# Mutating a nanobody against a Leptospira response regulator domain

The nanobody covers a surface made mostly of loops, edged by helices, on a response regulatory domain-containing protein from Leptospira. The patch mixes exposed backbone with small polar and nonpolar side chains.

Target sequence: MKVLVLDSGATVRKIISSFFPSEDFQIVEAATAKEGLDLAFQESFDLITIGMVLPDADGFSVCKIIRGSLRDKKSSACKDSKIYLITSGDIDSNRDKAIEFGFDGIYPKPSGIEEFKAVIEKIIELAYGQENTTHVVSQDHKKIAIVDDSELNLLLLGKILKKNGFQVQAFTEGKKALEFLLSTDMEISHIFTDWVMPDFSGEEFVEAMRKQNRFDSIPIAVITGLEENEGISISKLPKNVQILHKPYSERSILEYIQKN

Starting nanobody: QVQLVESGGGLVQAGGSLRLSCAASGFTSSILMMRWYRQAPGKEREWVAAINWDDGETYYADSVKGRFTISRDNAKNTVYLQMNSLKPEDTAVYYCNVIDDNPDDGINGYWGQGTQVTVSA

In silico complex, binder last:
């Protein structure tokens, strides 16, 4: 994996570069927007980190040019690279602008060595995870969350969904699923959850999900082997929540997704 | 409040030298970088040189490398541009730019009113 580190600070560039494992990454540093752009138009980089303030320009302008919007008749070799903004600026106030200019993410410039390490490890995880899936995520490839305390059940259902072109977010705990969904901008099209789970039940999970208006439109399938008289009251289920009885089939899962 | 005072412009013959100054005052945040830009008549404003305020690292546009030297006096919050071997092409209004440690100002910073440099053939 080839990385371009663009920042005006020499110490900052050295620190950022030091957190990429040398056996997996080739690092190239640049101090100015001109240097960074010349490299991005001469060479292909899998990953680019950009500081907000550069001697000769700003990082937003650099990203926009790399995405091919501003340079004449030439596209950059890095038009589709993963590009992250590392800034001392306020993350929330700059997030929309960073997306508009073509950044894949924005992270705070940390004050300490360990915080820098954590930021770089997060960026590697995001870029490596997307590249390692070898998936080209299209508008037709919906993202589905699955929640079950059984890793075997997650594996089986996950294989069915992946086989049919869906991306899958799998959780063994309802609380972790909820925390992820509350913190992510990822668009989830469907949720499958077990009903009986230790510590945080499927009922508690569904109730928590329906307390958030932005999630009301996401269909939730409750996968259970229980009958109504064994602990599920259909009249208590929130709107847009359905039961899928075990044993399920690939056909029954796909028919549910198609109809919802 | 924030004030940038440029000085040192004037008329000079080709091959001559000038030294520009820019004194910065009224900042409540730390200065991160000071830069020089120039604008010739009928042309876009272009970057000339920059200096990082903390470590003193300097950067130059290709058109001025080897002829111009940027320097600083941190105690006075002043940046200098020593311009040697001046050419008629260097004729422009020279602007000082200061970037401070304010996240909301990070890409624009503060600008002076400019000082005229005229290089006669």
């Amino acid at each position: 994996m080839k990385v371009l580190v663009l920042d005006s600070g020499a110490t900052v560039r050295k620190i950022i570069s030091s957190f990429f494992p040398s056996e997996d990454f080739q690092i190239v540093e640049a101090a100015t927007a001109k240097e960074g752009l010349d490299l991005a138009f001469q060479e292909s980089f899998d990953l680019i980190t950009i500081g907000m303030v550069l001697p000769d320009a700003d990082g937003f302008s650099v990203c926009k040019i790399i995405r091919g919007s501003l340079r004449d008749k030439k596209s950059s070799a890095c038009k589709d690279s993963k590009i992250y903004l590392i800034t001392s600026g306020d993350i929330d106030s700059n997030r929309d602008k960073a997306i508009e200019f073509g950044f894949d993410g924005i992270y705070p410039k940390p004050s300490g060595i360990e915080e820098f390490k954590a930021v770089i490890e997060k960026i590697i995880e995001l870029a490596y995870g997307q590249e390692n899936t070898t998936h080209v995520v299209s508008q037709d490839h919906k993202k589905i969350a699955i929640v079950d305390d059984s890793e075997l059940n997650l594996l089986l259902l996950g294989k069915i969904l992946k086989k049919n072109g869906f991306q899958v977010q799998a959780f063994t705990e309802g609380k972790k699923a909820l925390e992820f969904l509350l913190s992510t901008d990822m668009e989830i099209s469907h949720i499958f959850t077990d009903w009986v789970m230790p510590d945080f039940s499927g009922e508690e999970f569904v109730e928590a999900m329906r307390k958030q208006n932005r999630f009301d439109s996401i269909p939730i399938a409750v996968i259970t082997g229980l009958e109504e008289n064994e602990g599920i009251s259909i009249s208590k289920l929130p709107k847009n929540v359905q039961i899928l009885h075990k044993p399920y089939s690939e056909r029954s899962i796909l028919e549910y997704i198609q109809k919802n | 409040q924030v004030q940038l005072v440029e000085s040192g412009g004037g008329l000079v013959q080709a091959g001559g030298s000038l030294r520009l100054s820019c004194a910065a005052s009224g900042f409540t945040s730390s200065i991160l970088m000071m830069r020089w830009y120039r604008q010739a008549p009928g042309k876009e404003r272009e970057w000339v040189a920059a200096i990082n305020w903390d470590d003193g690292e300097t950067y130059y546009a290709d058109s001025v490398k080897g002829r111009f030297t940027i320097s600083r006096d941190n105690a006075k919050n002043t940046v200098y541009l020593q311009m040697n071997s001046l050419k008629p092409e260097d004729t422009a209004v020279y602007y000082c730019n200061v970037i401070d440690d304010n996240p909301d100002d990070g890409i624009n910073g503060y600008w002076g009113q400019g000082t005229q440099v005229t290089v006669s053939a």

All structures and binding effects described here are computed, not measured. Numbering is sequential along each chain, not by an antibody scheme.

Initially, nanobody M33, R35, W47, A50 and Y59 surround target P55, while CDR3 reaches target M52, V53, D58, F60 and G89. Each variant is compared with the reference, the best design so far.

## N52R/P103E

What happens with N52R in CDR2 and P103E in CDR3? The pair is expected to enhance affinity greatly and becomes the reference. N52 hydrogen-bonded to the backbone of target S8, whereas the longer arginine bonds to S8 and packs against S8 and G9. P103 rested on target G89. Glutamate, able to accept hydrogen bonds, bonds to target T87 and the G89 backbone and lies against M52, V53 and S88. Either mutation could contribute.

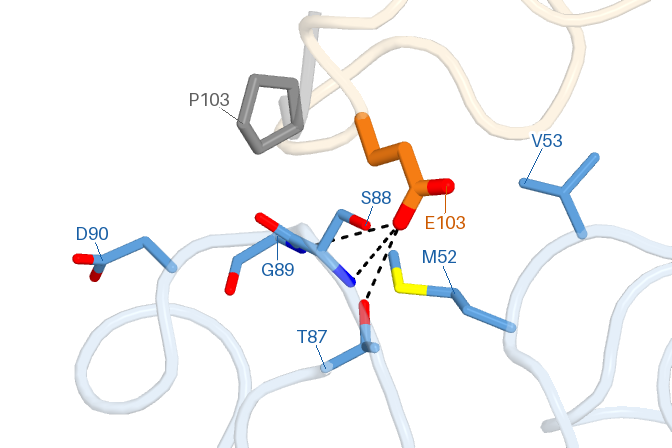
P103E near target M52, V53 and T87 to D90, with the old side chain gray, the new one orange and target residues blue. Only one of the repeated predictions is pictured each time, with dashes for its possible hydrogen bonds; the discussion ignores those that don't recur across predictions.

## L32Y/M33L

How does CDR1 take L32Y with M33L? This variant is predicted to be deleterious and is dropped. Y32 trades leucine's packing on target V53 for a hydrogen bond to S8. L33 only grazes target P55, where the flexible methionine packed, and nanobody D62 loses its salt bridge to target K34. The new bond apparently cannot offset these losses.

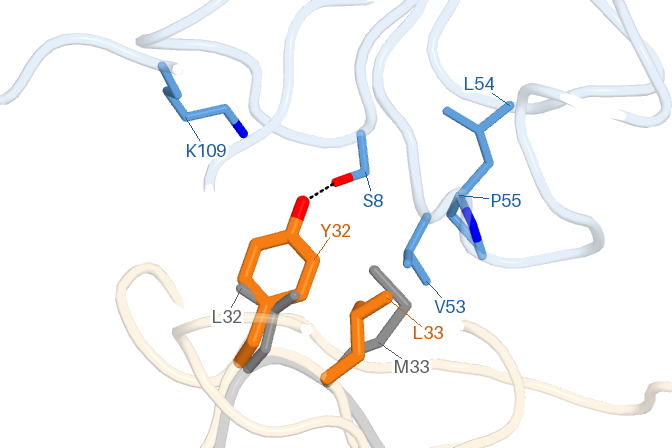
L32Y/M33L near target S8, V53, L54 and P55.

## M33I/I107A

What about M33I in CDR1 with I107A in CDR3? The pair is predicted to be neutral, so the reference stays. Isoleucine preserves methionine's packing on target P55. The small A107 keeps target D58 but loses M52, suggesting that this contact is dispensable.

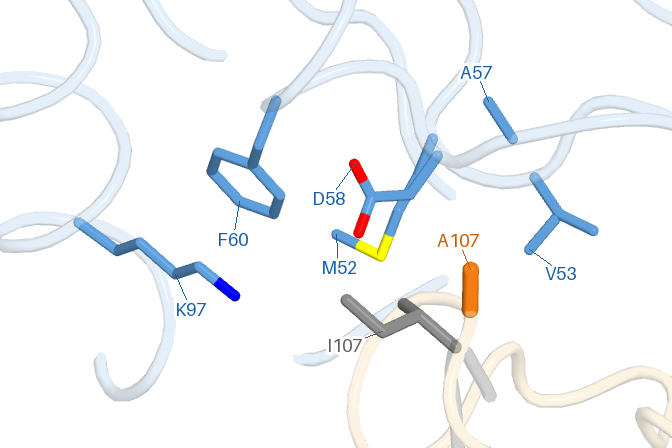
I107A near target M52, D58 and F60.

## Y59F

Does removing a CDR2 hydroxyl through Y59F matter? It is expected to help, and this variant becomes the reference. Tyrosine bonded to the backbone of target S8 and packed on A31, T32 and P55. Phenylalanine packs on S8 and P55, while nanobody M33 gains target V53 and L54. Nanobody L32 loosens from target V53, and D62 loses its salt bridge to target K34. A purely nonpolar ring may seat the interface better, even with a hydrogen bond gone.

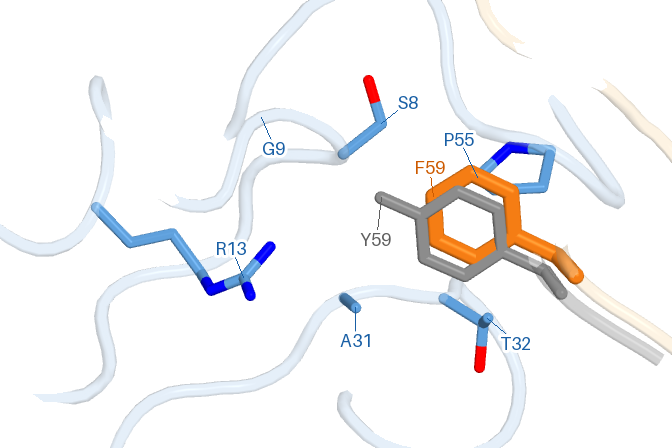
Y59F near target S8, A31, T32 and P55.

## L32M/G106R

What follows from L32M in CDR1 and G106R in CDR3? Predicted affinity is essentially unchanged, and neither is kept. Methionine, like leucine, just brushes target V53 and S88, and neither glycine nor arginine at 106 makes a lasting contact. Nanobody I107 loses target M52 at no evident cost.

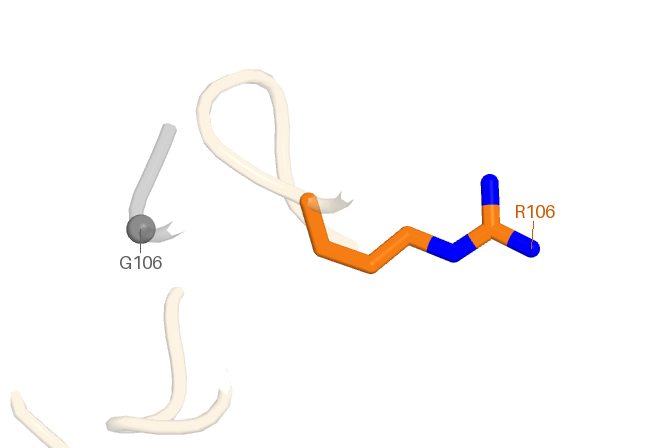
G106R, with the old binder overlaid on the new pose and no target residue near enough to draw.

## R52N

What does returning to asparagine in CDR2 with R52N do? It is expected to hurt, so arginine stays. Asparagine bonds to the backbone of target S8 but lacks arginine's packing on S8 and G9. This single mutation isolates a predicted benefit of R52, probably from its long side chain lying along the loop.

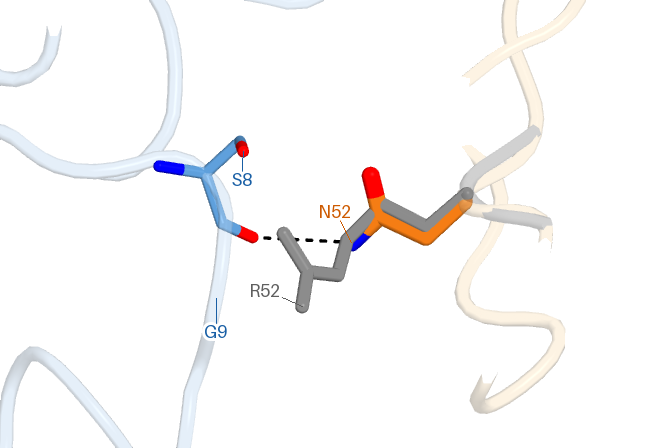
R52N beside target S8 and G9.

## F59W/G106W

How do two tryptophans, F59W in CDR2 and G106W in CDR3, fare? The variant is less likely to bind, by the model, and is set aside. W59 retains target S8 and P55 and adds T32. W106 packs on target M52, T87 and G89, where glycine had no stable contact. However, nanobody M33 loses target L54, and nanobody E103 now presses against target D90. Repulsion between these acids may outweigh the added packing, though neither mutation can be singled out.

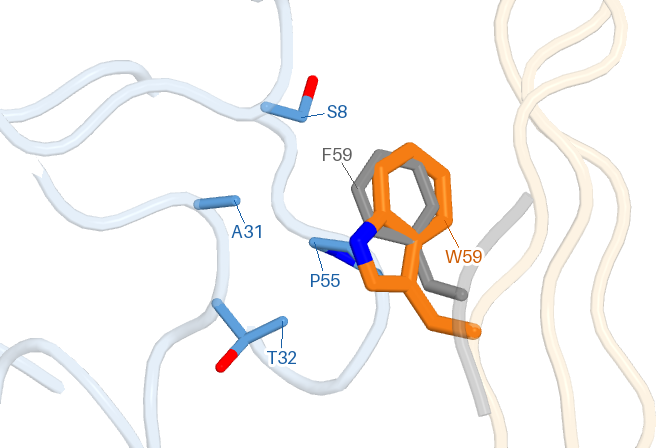
F59W near target S8, A31, T32 and P55.

## F59M/D104F

What comes of F59M in CDR2 with D104F in CDR3? The pair is expected to reduce affinity sharply and is discarded. F59 packed on target S8 and P55, and D104 only skimmed target S93. The variant cannot be placed reliably, so its contacts are unknown. Losing the rigid ring at 59 is a plausible cause, but D104F may contribute.

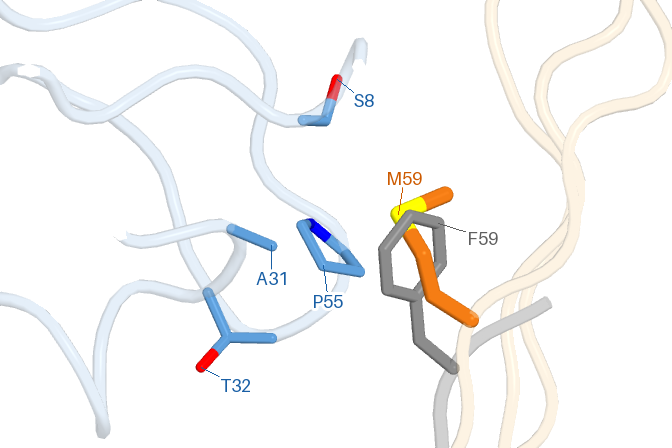
F59M near target S8, A31, T32 and P55.

## L32F

Does L32F in CDR1 make a difference? It is predicted to be neutral and is not adopted. The larger ring packs on target V53, which leucine hardly reached, but nanobody M33 loses that same contact, perhaps cancelling the gain. Nanobody E57 adds a salt bridge to target R13 and D104 meets target G89, without net predicted benefit.

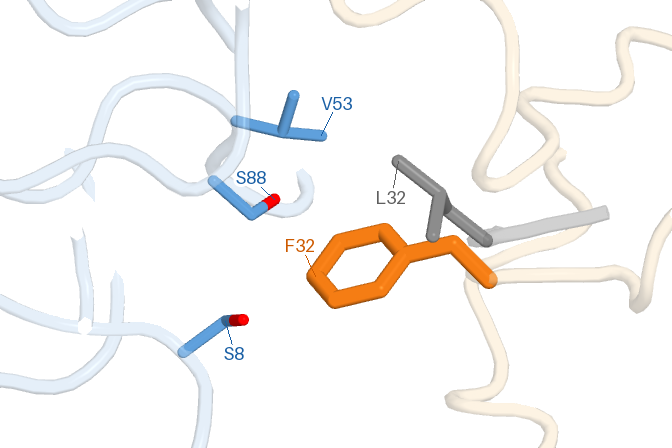
L32F near target S8, V53 and S88.

## D101H/D104E

What do D101H and D104E do in CDR3? They are expected neither to help nor to hurt, and the reference stands. Histidine, like aspartate, scarcely meets target S88. The longer E104 packs on target G89 and bonds to its backbone, while nanobody I107 loses target M52. These peripheral contacts seem to count for little.

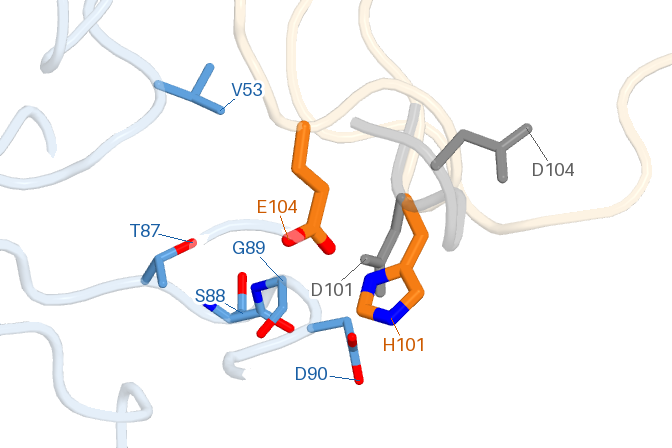
D101H/D104E near target V53 and T87 to D90, with the old binder overlaid on the new pose.

## R52E/I107P

How does R52E in CDR2 combine with I107P in CDR3? The pair is predicted to be strongly deleterious and is dropped. E52 still bonds to and packs on target S8, but loses G9. P107 keeps target M52 and D58 but loses F60. Charge reversal or proline's constraint on the loop could be responsible, since the contact changes alone look modest.

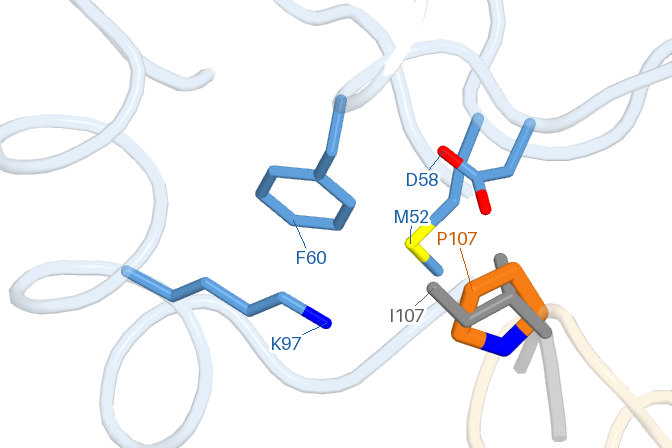
I107P near target M52, D58, F60 and K97.

## F59Q

What is the effect of F59Q in CDR2? The variant is far less likely to bind, by the model, so F59 stays. Replacing the ring that packed on target S8 and P55 leaves no dependable binding geometry. A flexible, polar amide presumably cannot supply the flat surface that suits proline.

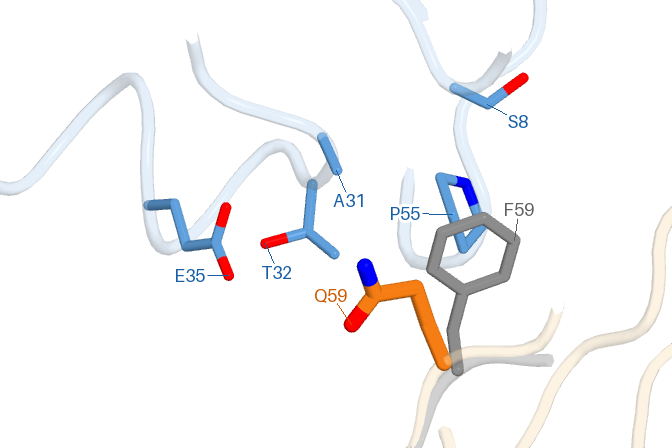
F59Q near target S8, T32 and P55, with the variant overlaid on the reference pose.

## L32M/D104I

What about L32M in CDR1 with D104I in CDR3? The predicted effect is neutral, and neither is carried forward. M32 remains marginal, just reaching target S88. The nonpolar I104 packs on target V53 and G89, where aspartate only skimmed S93, again suggesting that extra contact here adds little.

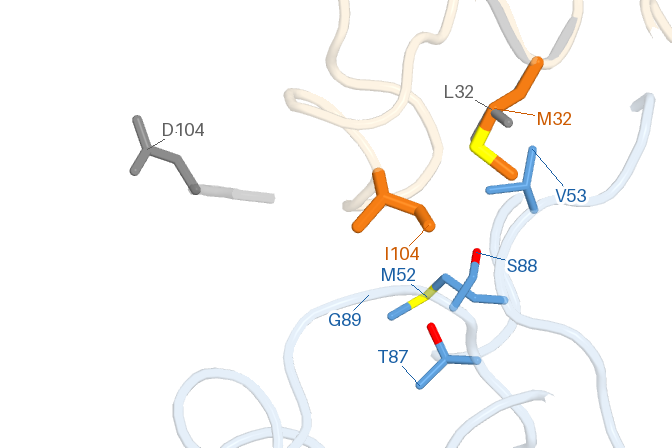
L32M/D104I near target M52, V53 and T87 to G89, with the old binder overlaid on the new pose.

## R35V/G106L

What results from R35V in CDR1 and G106L in CDR3? They are expected to hurt badly, leaving the reference unchanged. R35 packed on target P55 and bonded to the L54 and P55 backbone, while G106 had no persistent contact. No trustworthy pose emerges. Valine's short side chain cannot donate hydrogen bonds, making R35V the likelier cause, though it is not tested alone.

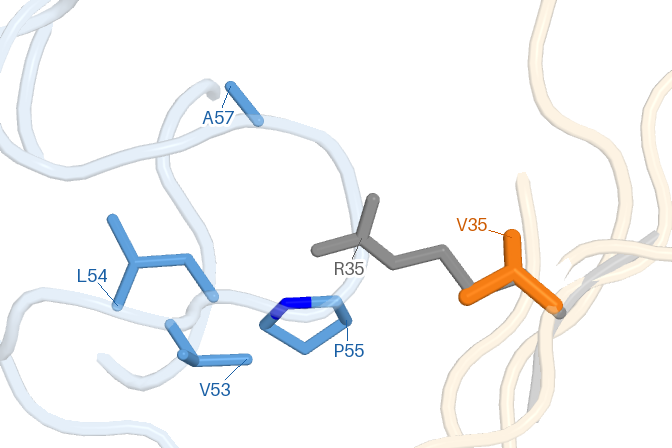
R35V near target V53, L54, P55 and A57, with the variant overlaid on the reference pose.

## E57M/I99V

How do E57M in CDR2 and I99V in CDR3 fare? Together they are expected to reduce affinity greatly and are not kept. E57 bonded to the backbone of target A10, whereas methionine finds no stable partner. Valine retains isoleucine's packing on target V53. Nanobody M33 also loses target L54, and R52 loses target G9. The missing carboxylate bond may matter most, although shortening I99 could also loosen the fit.

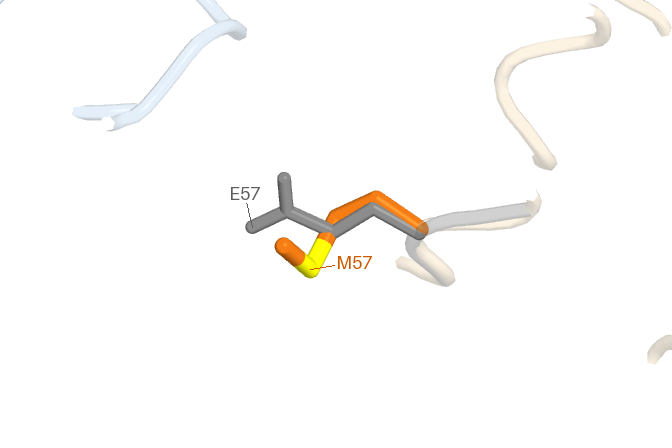
E57M, with the old binder overlaid on the new pose and no target residue near enough to draw.

## What this target wants

The best design carries N52R/Y59F/P103E. It has a confidently modelled interface and is predicted to bind far better than the start.

Final nanobody: QVQLVESGGGLVQAGGSLRLSCAASGFTSSILMMRWYRQAPGKEREWVAAIRWDDGETFYADSVKGRFTISRDNAKNTVYLQMNSLKPEDTAVYYCNVIDDNEDDGINGYWGQGTQVTVSA

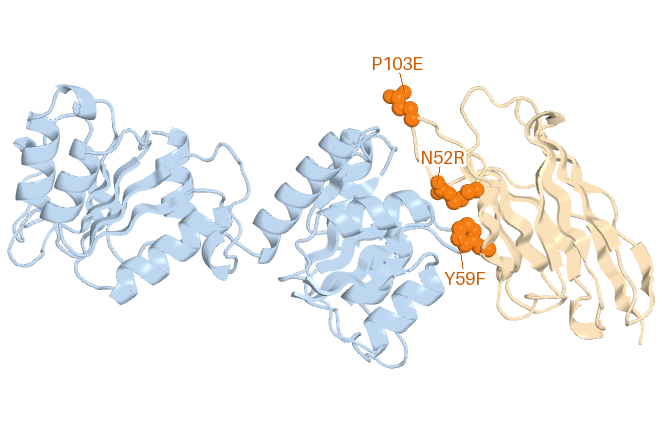
The final complex, with the target pale blue, the nanobody pale orange and side chains that differ from the start as orange spheres.

The predictions favor enclosing target P55 with nanobody M33, W47, A50 and a compact aromatic ring at 59, preferably phenylalanine. R35 and W47 supply hydrogen bonds to that loop's backbone, and I99 covers target V53. At target S8 to A10, the favored partners are a long arginine at 52 and, less certainly, a hydrogen-bond acceptor such as E57.

Nanobody positions 32, 101, 104 and 107 tolerate some substitutions, and E103's own contribution is never isolated. The predictions argue against glutamine at 59 and asparagine at 52. On evidence from paired mutations, they also discourage removing R35 or E57, combining an acid at 52 with proline at 107, and adding bulk that brings an acid against target D90.